Target, a Streptomyces protein of peptidase inhibitor family I36: MTENHGRSRRTWVRGMVAVATGFSAALTMASTAGAATHSAGTAAKVAASCPYEYFCAYPGRNFTGTPILMYRCVEREIPWTSVGSWINNQTPGTSAQFRSSDHVTRWRDGGAYSWDTDADWSWVYWVKPC

Starting antibody Fv: VH: QVQLQESGPGLVKPSETLSLTCTVSGFSVSDLNLHWVRQAPGKGLEWLGVILIGGLTIYNTPFTSRLTISVDTSKNQFSLKLSSVTAADTAVYYCARELSGALDHWGQGTLVTVSS VL: EIVLTQSPDFQSVTPKEKVTITCRASQSVYSKLHWYQQKPDQSPKLLIKHASTLESGIPSRFSGSGSGTDFTLTINSLEAEDAATYYCQQSFDNPFTFGQGTKLEIK

Predicted structure:
């Protein structure tokens, strides 16, 4: 009933999240085989990785890895336990709720527009972007 | 060794655009969040805005209509443009890089005076 | 916006003495509070990050403590070169804000 010890169980839920699309763009950009496709991808991937009106959760530090892009005010699972990052690019004043495994809000960000390059996902099971 | 260096005109006429460039060495402008901060003579520090990794810009509210921050990765530079300046914009302008919320390296600063 | 209020605004201190500067935030910034030293005609220099972590290359006589709304910068044995203005800065919320500064002079 309380499995919020940052178990590895969360790490296997990756990619199945609807925003796996961002993952493919970020991870393939270093491939020399796709150099022509990667030049536009570098600027476009990073610039588009957290569009306006979104909260974006990243598995890696400094906005790296395939993000979960959250547009709707609906609770979303965070499948990672490592140190990652996030950007709140939602409408002004909108803050996100960071929730433990029991769906209880334990922290809120300061609101749009804000960010954290070193977010501790180990206790965060859910984010509700509003 | 990490270095940031501001450059640009030291004198700008009222109603014109203040334009500064920060030249960066020891890291790539695409790797860390990059900030502009200013300090009016004899006053404290005022945060102007940031360009995040990936190009998203976030500006302090009073400047949202006048401020543009941009990056030029080929030159390893980022820049500030502040339009419609007045004497109130006279200040020392600093570029700085961020690591986890702290501004760990700053340029030496450049004084910009707005005067006719 | 989060207001940071430093105390005192000014302090004249004897070398070798302990100096304490405080920073109070208008709301909790957790540990996202940083301290800078600015000498005349120089840029700010990061001293303490995340409330209590000493930046590399900064003398161990500097230390920081606190969390939430109340923060302290301590200089355990003041040196002449520590005469400067000190600023706190928060990174919890947009916009980043600075305290008004604390000027230290040597007696």
């Amino acid at each position: 009933m309380t499995e919020n010890h940052g178990r590895s169980r969360r790490t296997w839920v990756r990619g199945m999240v609807a925003v796996a699309t961002g993952f493919s763009a970020a991870l393939t950009m270093a491939s020399t085989a796709g150099a022509a496709t990667h030049s536009a991808g570098t600027a476009a991937k990073v610039a588009a990785s957290c569009p306006y009106e979104y909260f974006c959760a990243y598995p890696g530090r400094n906005f790296t890895g395939t993000p979960i892009l959250m547009y709707r005010c609906v609770e979303r699972e965070i499948p990672w336990t490592s140190v990652g990052s996030w950007i709140n690019n939602q409408t002004p004043g909108t803050s996100a709720q960071f929730r433990s495994s029991d769906h209880v809000t334990r922290w809120r960000d300061g609101g749009a527009y804000s960010w954290d390059t070193d977010a501790d996902w180990s206790w965060v099971y859910w984010v509700k972007p509003c | 060794q990490v270095q940031l260096q501001e450059s640009g005109p030291g004198l700008v006429k009222p109603s014109e655009t203040l334009s500064l460039t920060c030249t960066v060495s020891g890291f790539s402008v695409s790797d860390l969040n990059l900030h502009w901060v200013r300090q009016a003579p004899g006053k404290g520090l005022e945060w102007l805005g940031v360009i995040l990794i990936g190009g998203l810009t976030i500006y302090n509210t009073p400047f949202t209509s006048r401020l543009t921050i941009s990056v030029d990765t080929s030159k390893n530079q980022f820049s500030l443009k502040l339009s419609s300046v007045t004497a109130a914009d006279t200040a020392v302008y600093y570029c700085a890089r961020e690591l986890s919320g702290a501004l760990d390296h700053w340029g030496q600063g450049t004084l910009v005076t707005v005067s006719s | 916006e989060i207001v940071l209020t430093q105390s005192p605004d000014f302090q004249s201190v004897t070398p070798k003495e302990k100096v304490t500067i405080t920073c109070r935030a208008s709301q909790s910034v957790y540990s996202k509070l940083h301290w800078y030293q600015q000498k005349p005609d120089q840029s700010p220099k990061l001293l303490i990050k995340h409330a209590s972590t000493l930046e590399s290359g900064i003398p161990s006589r500097f230390s920081g403590s606190g969390s939430g709304t109340d923060f302290t910068l301590t200089i355990n044995s003041l040196e002449a070169e520590d005469a400067a203005t000190y600023y706190c800065q928060q990174s919890f919320d947009n916009p980043f804000t600075f305290g008004q500064g604390t000027k230290l002079e040597i007696k």

Numbering is sequential along each chain, not by an antibody scheme. Binder residues are marked heavy or light, and all others belong to the target. Every structure and outcome here is predicted, with no binding measurements behind it.

The site spans strand residues I87, W107, W115 and D116, and loops carrying F63, N89, G110, Y113 and T117. Heavy H35, V50, L52, I58 and E98 gather around target W115, together with light F96. CDR-H2 also covers F63 and N89, while CDR-H3 reaches T117 and D118. The light chain lies over W107, G110 and Y113, and light K32 forms a salt bridge with D116.

## Round 1: heavy E98Y

Heavy E98 in CDR-H3 rests against W115 and hydrogen-bonds to it. With tyrosine here, the design is expected to be a far weaker binder than the start. No reliable pose emerges. The bulky ring probably cannot reproduce the glutamate's hydrogen bond in the same space.

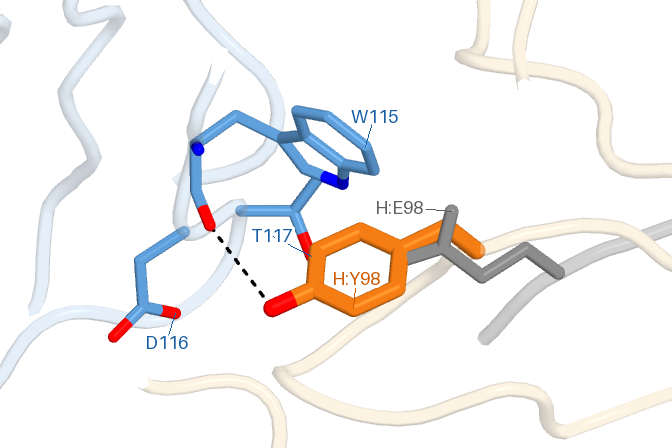
Heavy E98Y with target W115, D116 and T117, showing the old side chain in gray, the new in orange and target residues in blue. The close-ups each come from a single predicted structure, whose polar contacts are dashed; the discussion ignores those that don't recur across predictions.

## Round 2: heavy G54S and E98T

Serine replaces heavy G54, which grazes V46 from CDR-H2, and threonine replaces heavy E98 beside W115. Computed binding goes down sharply, and the binder's placement is uncertain. Threonine may be too short to reach W115, though the two edits cannot be judged separately.

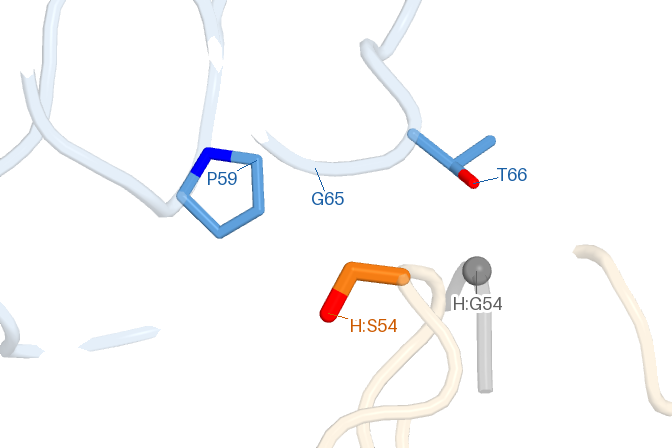
Heavy G54S with target P59, G65 and T66, the old binder overlaid on the new pose.

## Round 3: heavy L56I and light F96R

Heavy L56 in CDR-H2 lies against N89, and light F96 in CDR-L3 against W115. Changing them to isoleucine and arginine is strongly disfavored by the calculation, which settles on no dependable pose. A charge in the nonpolar packing around W115 is a plausible cause, but the isoleucine may contribute.

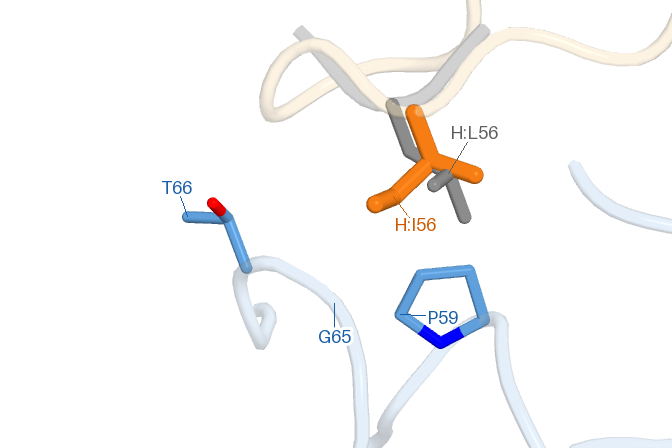
Heavy L56I with target P59, G65 and T66, the old binder overlaid on the new pose.

## Round 4: heavy G101N

Heavy G101 in CDR-H3 has no consistent contact with the target. Asparagine here gives a predicted gain, and this variant becomes the running best.

Heavy N101 sits against D116 and hydrogen-bonds to both D116 and T117, with backbone groups on both sides joining the link to T117. Light K32 also comes to rest on W107. A small amide, able to donate and accept hydrogen bonds, seems well matched to this polar stretch where the strand runs into a loop.

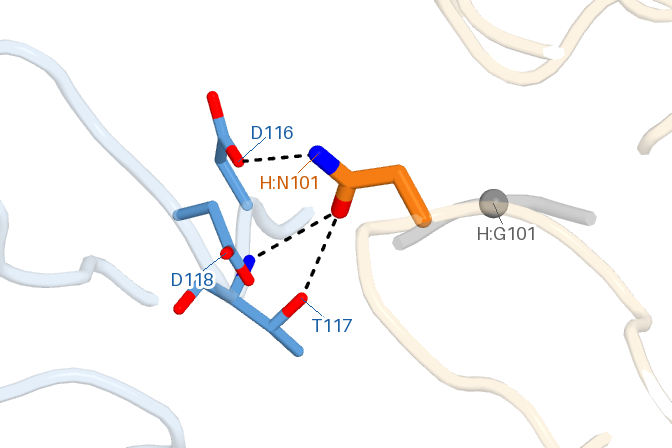
Heavy G101N with target D116, T117 and D118.

## Round 5: heavy L56Y

Tyrosine takes the place of heavy L56, the leucine against N89. The result is a large predicted loss relative to the running best. The ring may be too big for this spot, but there is no trustworthy pose to show it.

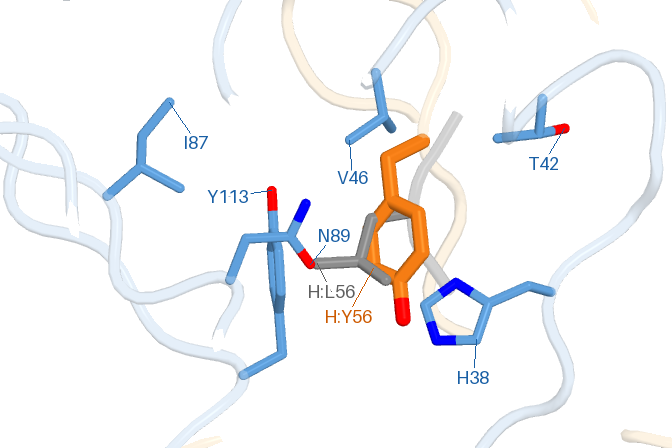
Heavy L56Y with target H38, T42, V46, I87, N89 and Y113.

## Round 6: heavy N101R

Heavy N101, hydrogen-bonded to D116 and T117, becomes arginine. Computed binding falls steeply, and the pose is poorly defined. Although D116 and D118 offer negative charge, arginine is probably too long to keep the amide's close hydrogen bonds.

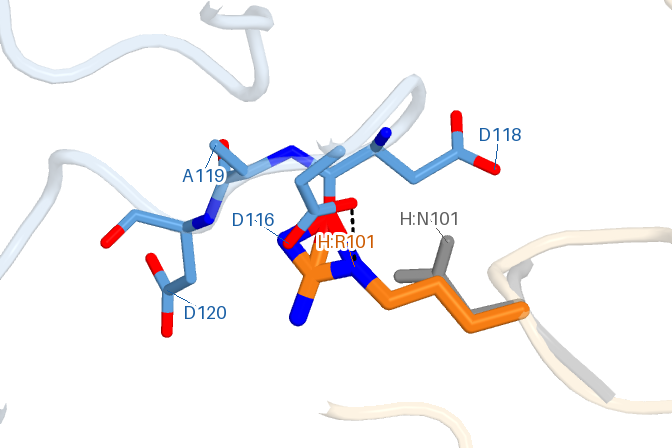
Heavy N101R with target D116, D118, A119 and D120, the old binder overlaid on the new pose.

## Round 7: heavy L52N

Heavy L52 in CDR-H2 nestles among F63, I87 and W115. The asparagine variant is expected to be a much weaker binder and cannot be placed with confidence. The two side chains are similar in size, which suggests that the cost lies in burying a polar group in a hydrophobic patch.

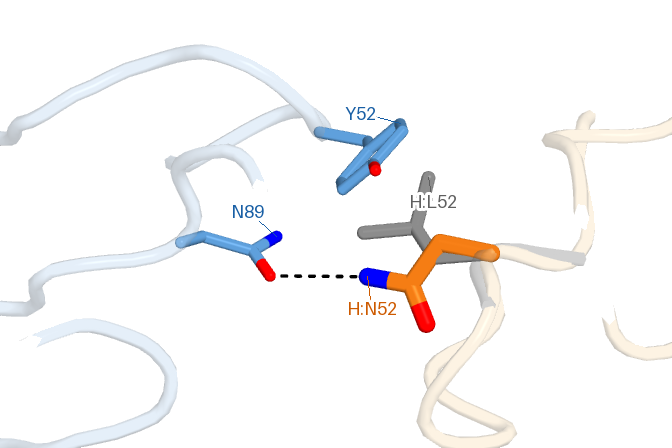
Heavy L52N with target Y52 and N89, the old binder overlaid on the new pose.

## Round 8: heavy N101K

Lysine replaces heavy N101, the partner of D116 and T117. The calculation strongly disfavors it. The pose moves, the lysine lies on W115 and hydrogen-bonds to its backbone, and light K32 leaves W107. As with arginine, a long positive side chain appears to be a poor substitute for the short amide.

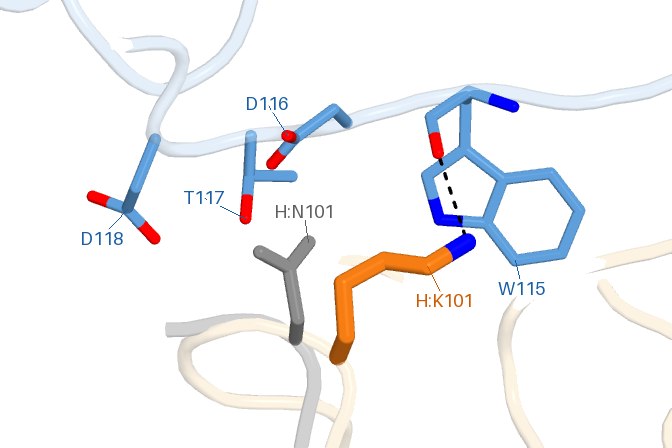
Heavy N101K with target W115, D116, T117 and D118.

## Round 9: heavy I58F

Heavy I58 in CDR-H2, which touches Y113 and W115, becomes phenylalanine. Computed binding goes up by a wide margin, and the edit joins heavy G101N in the running best.

The ring keeps both aromatic neighbours and extends to I87 and N89. Light N94 also recovers the hydrogen bond to the Y113 backbone seen at the start. A broader, flat side chain likely fills surface that isoleucine leaves uncovered, while keeping the contact nonpolar.

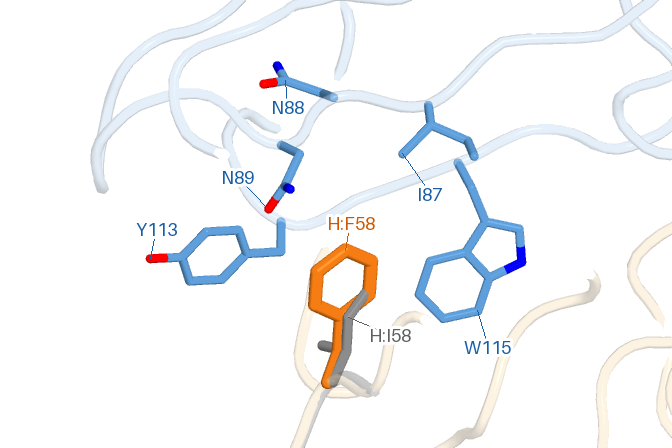
Heavy I58F with target I87, N88, N89, Y113 and W115.

## Round 10: heavy N33Y

Heavy N33 in CDR-H1 only brushes F63, W115 and T117. Tyrosine here brings a large predicted loss.

The ring meets N62 and F63 and hydrogen-bonds to the N62 backbone, but the binder shifts. Heavy W47 reaches W115 and heavy E98 reaches T117, while heavy I53 leaves N62 and heavy N101 loses its packing with D116 and its bond to the T117 backbone. Making room for the ring apparently costs more than the new contacts return.

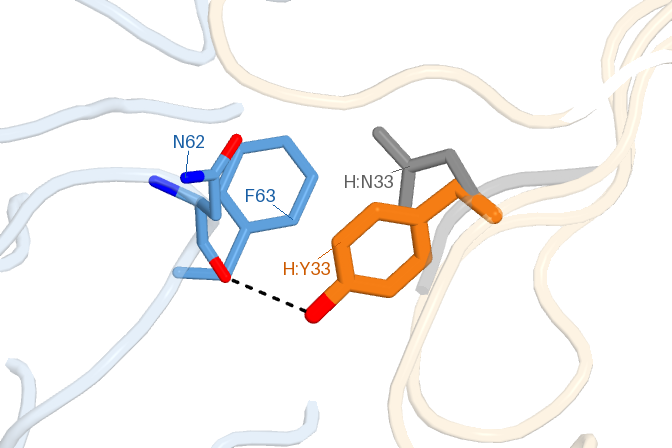
Heavy N33Y with target N62 and F63, the old binder overlaid on the new pose.

## Round 11: light N94D

Light N94 in CDR-L3 hydrogen-bonds to the Y113 backbone. With aspartate, the design is expected to be a weaker binder. Light D94 still bonds to that backbone and lies against Y113, and heavy S100 bonds to D118, but the pose moves and heavy H35 loses W115. That loss, or the added charge, may outweigh the new contacts.

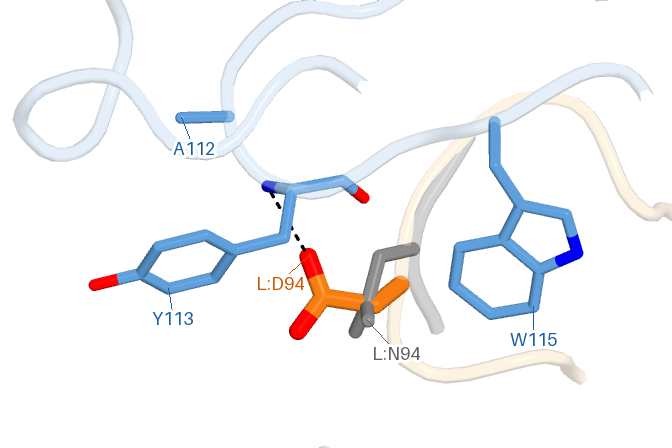
Light N94D with target A112, Y113 and W115.

## Round 12: heavy G54D

Aspartate replaces heavy G54, now in faint contact with A47. Computed binding drops far below the running best. Heavy D54 touches S49 and hydrogen-bonds to the C50 backbone, while heavy H35 parts from W115. The loop may need glycine's flexibility or small size, though the contacts do not establish this.

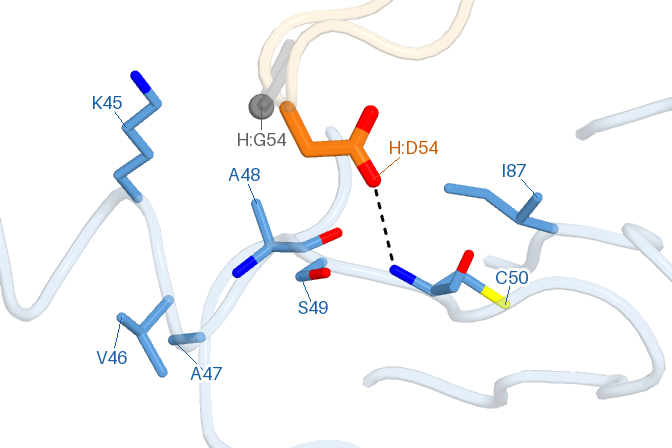
Heavy G54D with target K45, V46, A47, A48, S49, C50 and I87.

## Round 13: heavy H35W and L52V

Heavy H35 in CDR-H1, against W115, grows to tryptophan, and heavy L52, against F63, I87 and W115, shrinks to valine. The pair is heavily disfavored by the calculation. Heavy W35 still meets W115, but heavy V52 reaches only F63. A gap left by valine or crowding by tryptophan could be responsible.

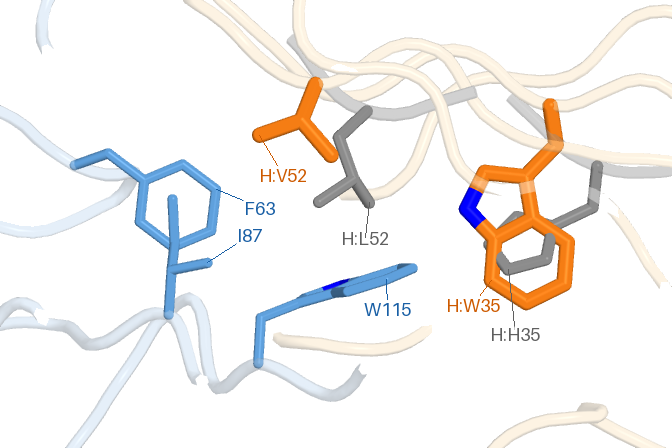
Heavy L52V and heavy H35W with target F63, I87 and W115.

## Round 14: heavy L52Q

Glutamine replaces heavy L52 amid F63, I87 and W115. A large predicted loss follows, with no well-defined pose. Alongside the asparagine result, this suggests that the patch resists a polar amide at either length.

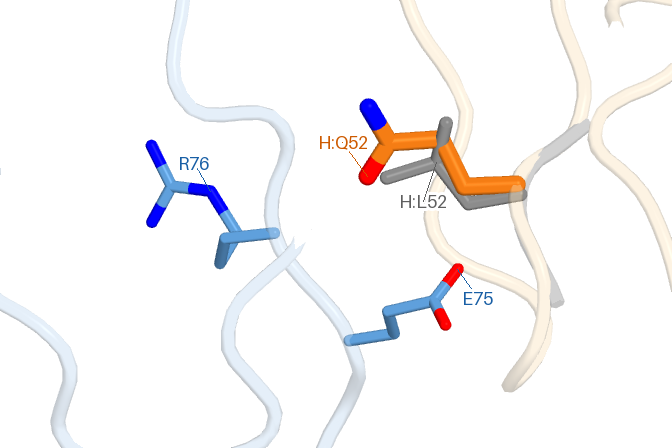
Heavy L52Q with target E75 and R76, the old binder overlaid on the new pose.

## Round 15: light D93V and F96W

In CDR-L3, light D93 rests on G110 and light F96 on W115. Changing them to valine and tryptophan is favored by the calculation, and both edits enter the running best.

Each new residue keeps the same partner, while the backbone of heavy N101 gives up its hydrogen bond to T117, so the contacts alone do not explain the gain. Valine may avoid the cost of stripping water from a charge, and tryptophan may cover W115 more fully. Neither edit can be credited alone.

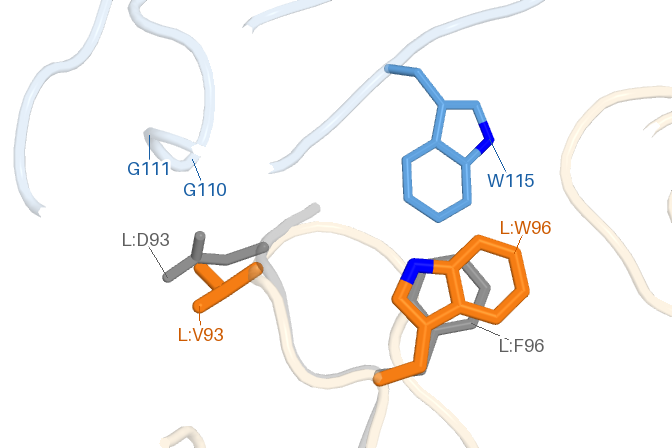
Light D93V and light F96W with target G110, G111 and W115.

## Round 16: heavy S100H

Heavy S100 in CDR-H3, now only skimming T117 and D118, becomes histidine. Computed binding is essentially unchanged, and the running best keeps serine. Heavy H100 hydrogen-bonds to D118, and heavy I53 picks up A48. At the rim of the site, a new hydrogen bond may merely replace one with water.

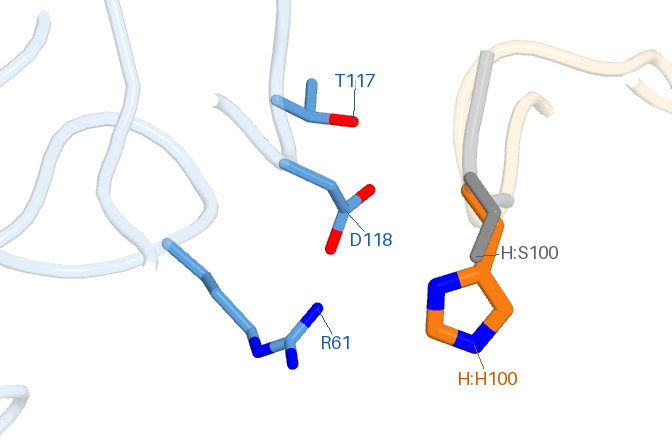
Heavy S100H with target R61, T117 and D118.

## What the predictions favor

The best design overall carries heavy G101N, heavy I58F, light D93V and light F96W. Its interface is confidently modelled, and it is expected to be a far stronger binder than the start.

Its sequence: VH: QVQLQESGPGLVKPSETLSLTCTVSGFSVSDLNLHWVRQAPGKGLEWLGVILIGGLTFYNTPFTSRLTISVDTSKNQFSLKLSSVTAADTAVYYCARELSNALDHWGQGTLVTVSS VL: EIVLTQSPDFQSVTPKEKVTITCRASQSVYSKLHWYQQKPDQSPKLLIKHASTLESGIPSRFSGSGSGTDFTLTINSLEAEDAATYYCQQSFVNPWTFGQGTKLEIK

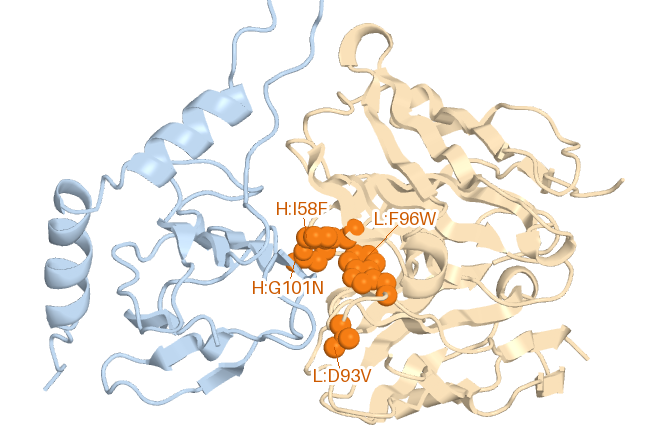
The whole final complex, with the target in pale blue, the binder in pale orange and side chains that differ from the start as orange spheres.

The predictions favor a largely hydrophobic enclosure of W115 and its neighbours, with leucine at heavy 52, phenylalanine at heavy 58 and an aromatic ring at light 96. There, tryptophan paired with valine at light 93 ranks best. Heavy H35 and heavy V50 complete the enclosure, heavy E98 supplies its hydrogen bond, and heavy L56 covers nearby N89.

Beside D116 and T117, they favor a short neutral amide at heavy 101. Light K32 keeps its salt bridge to D116, light Y30 and light F92 cover W107, and asparagine is preferred to aspartate at light 94.

They argue against polar amides at heavy 52, long positive side chains at heavy 101, aspartate at heavy 54, and tyrosine at heavy 33, 56 or 98. Added contacts seem to help most when they extend the existing interface without moving the binder.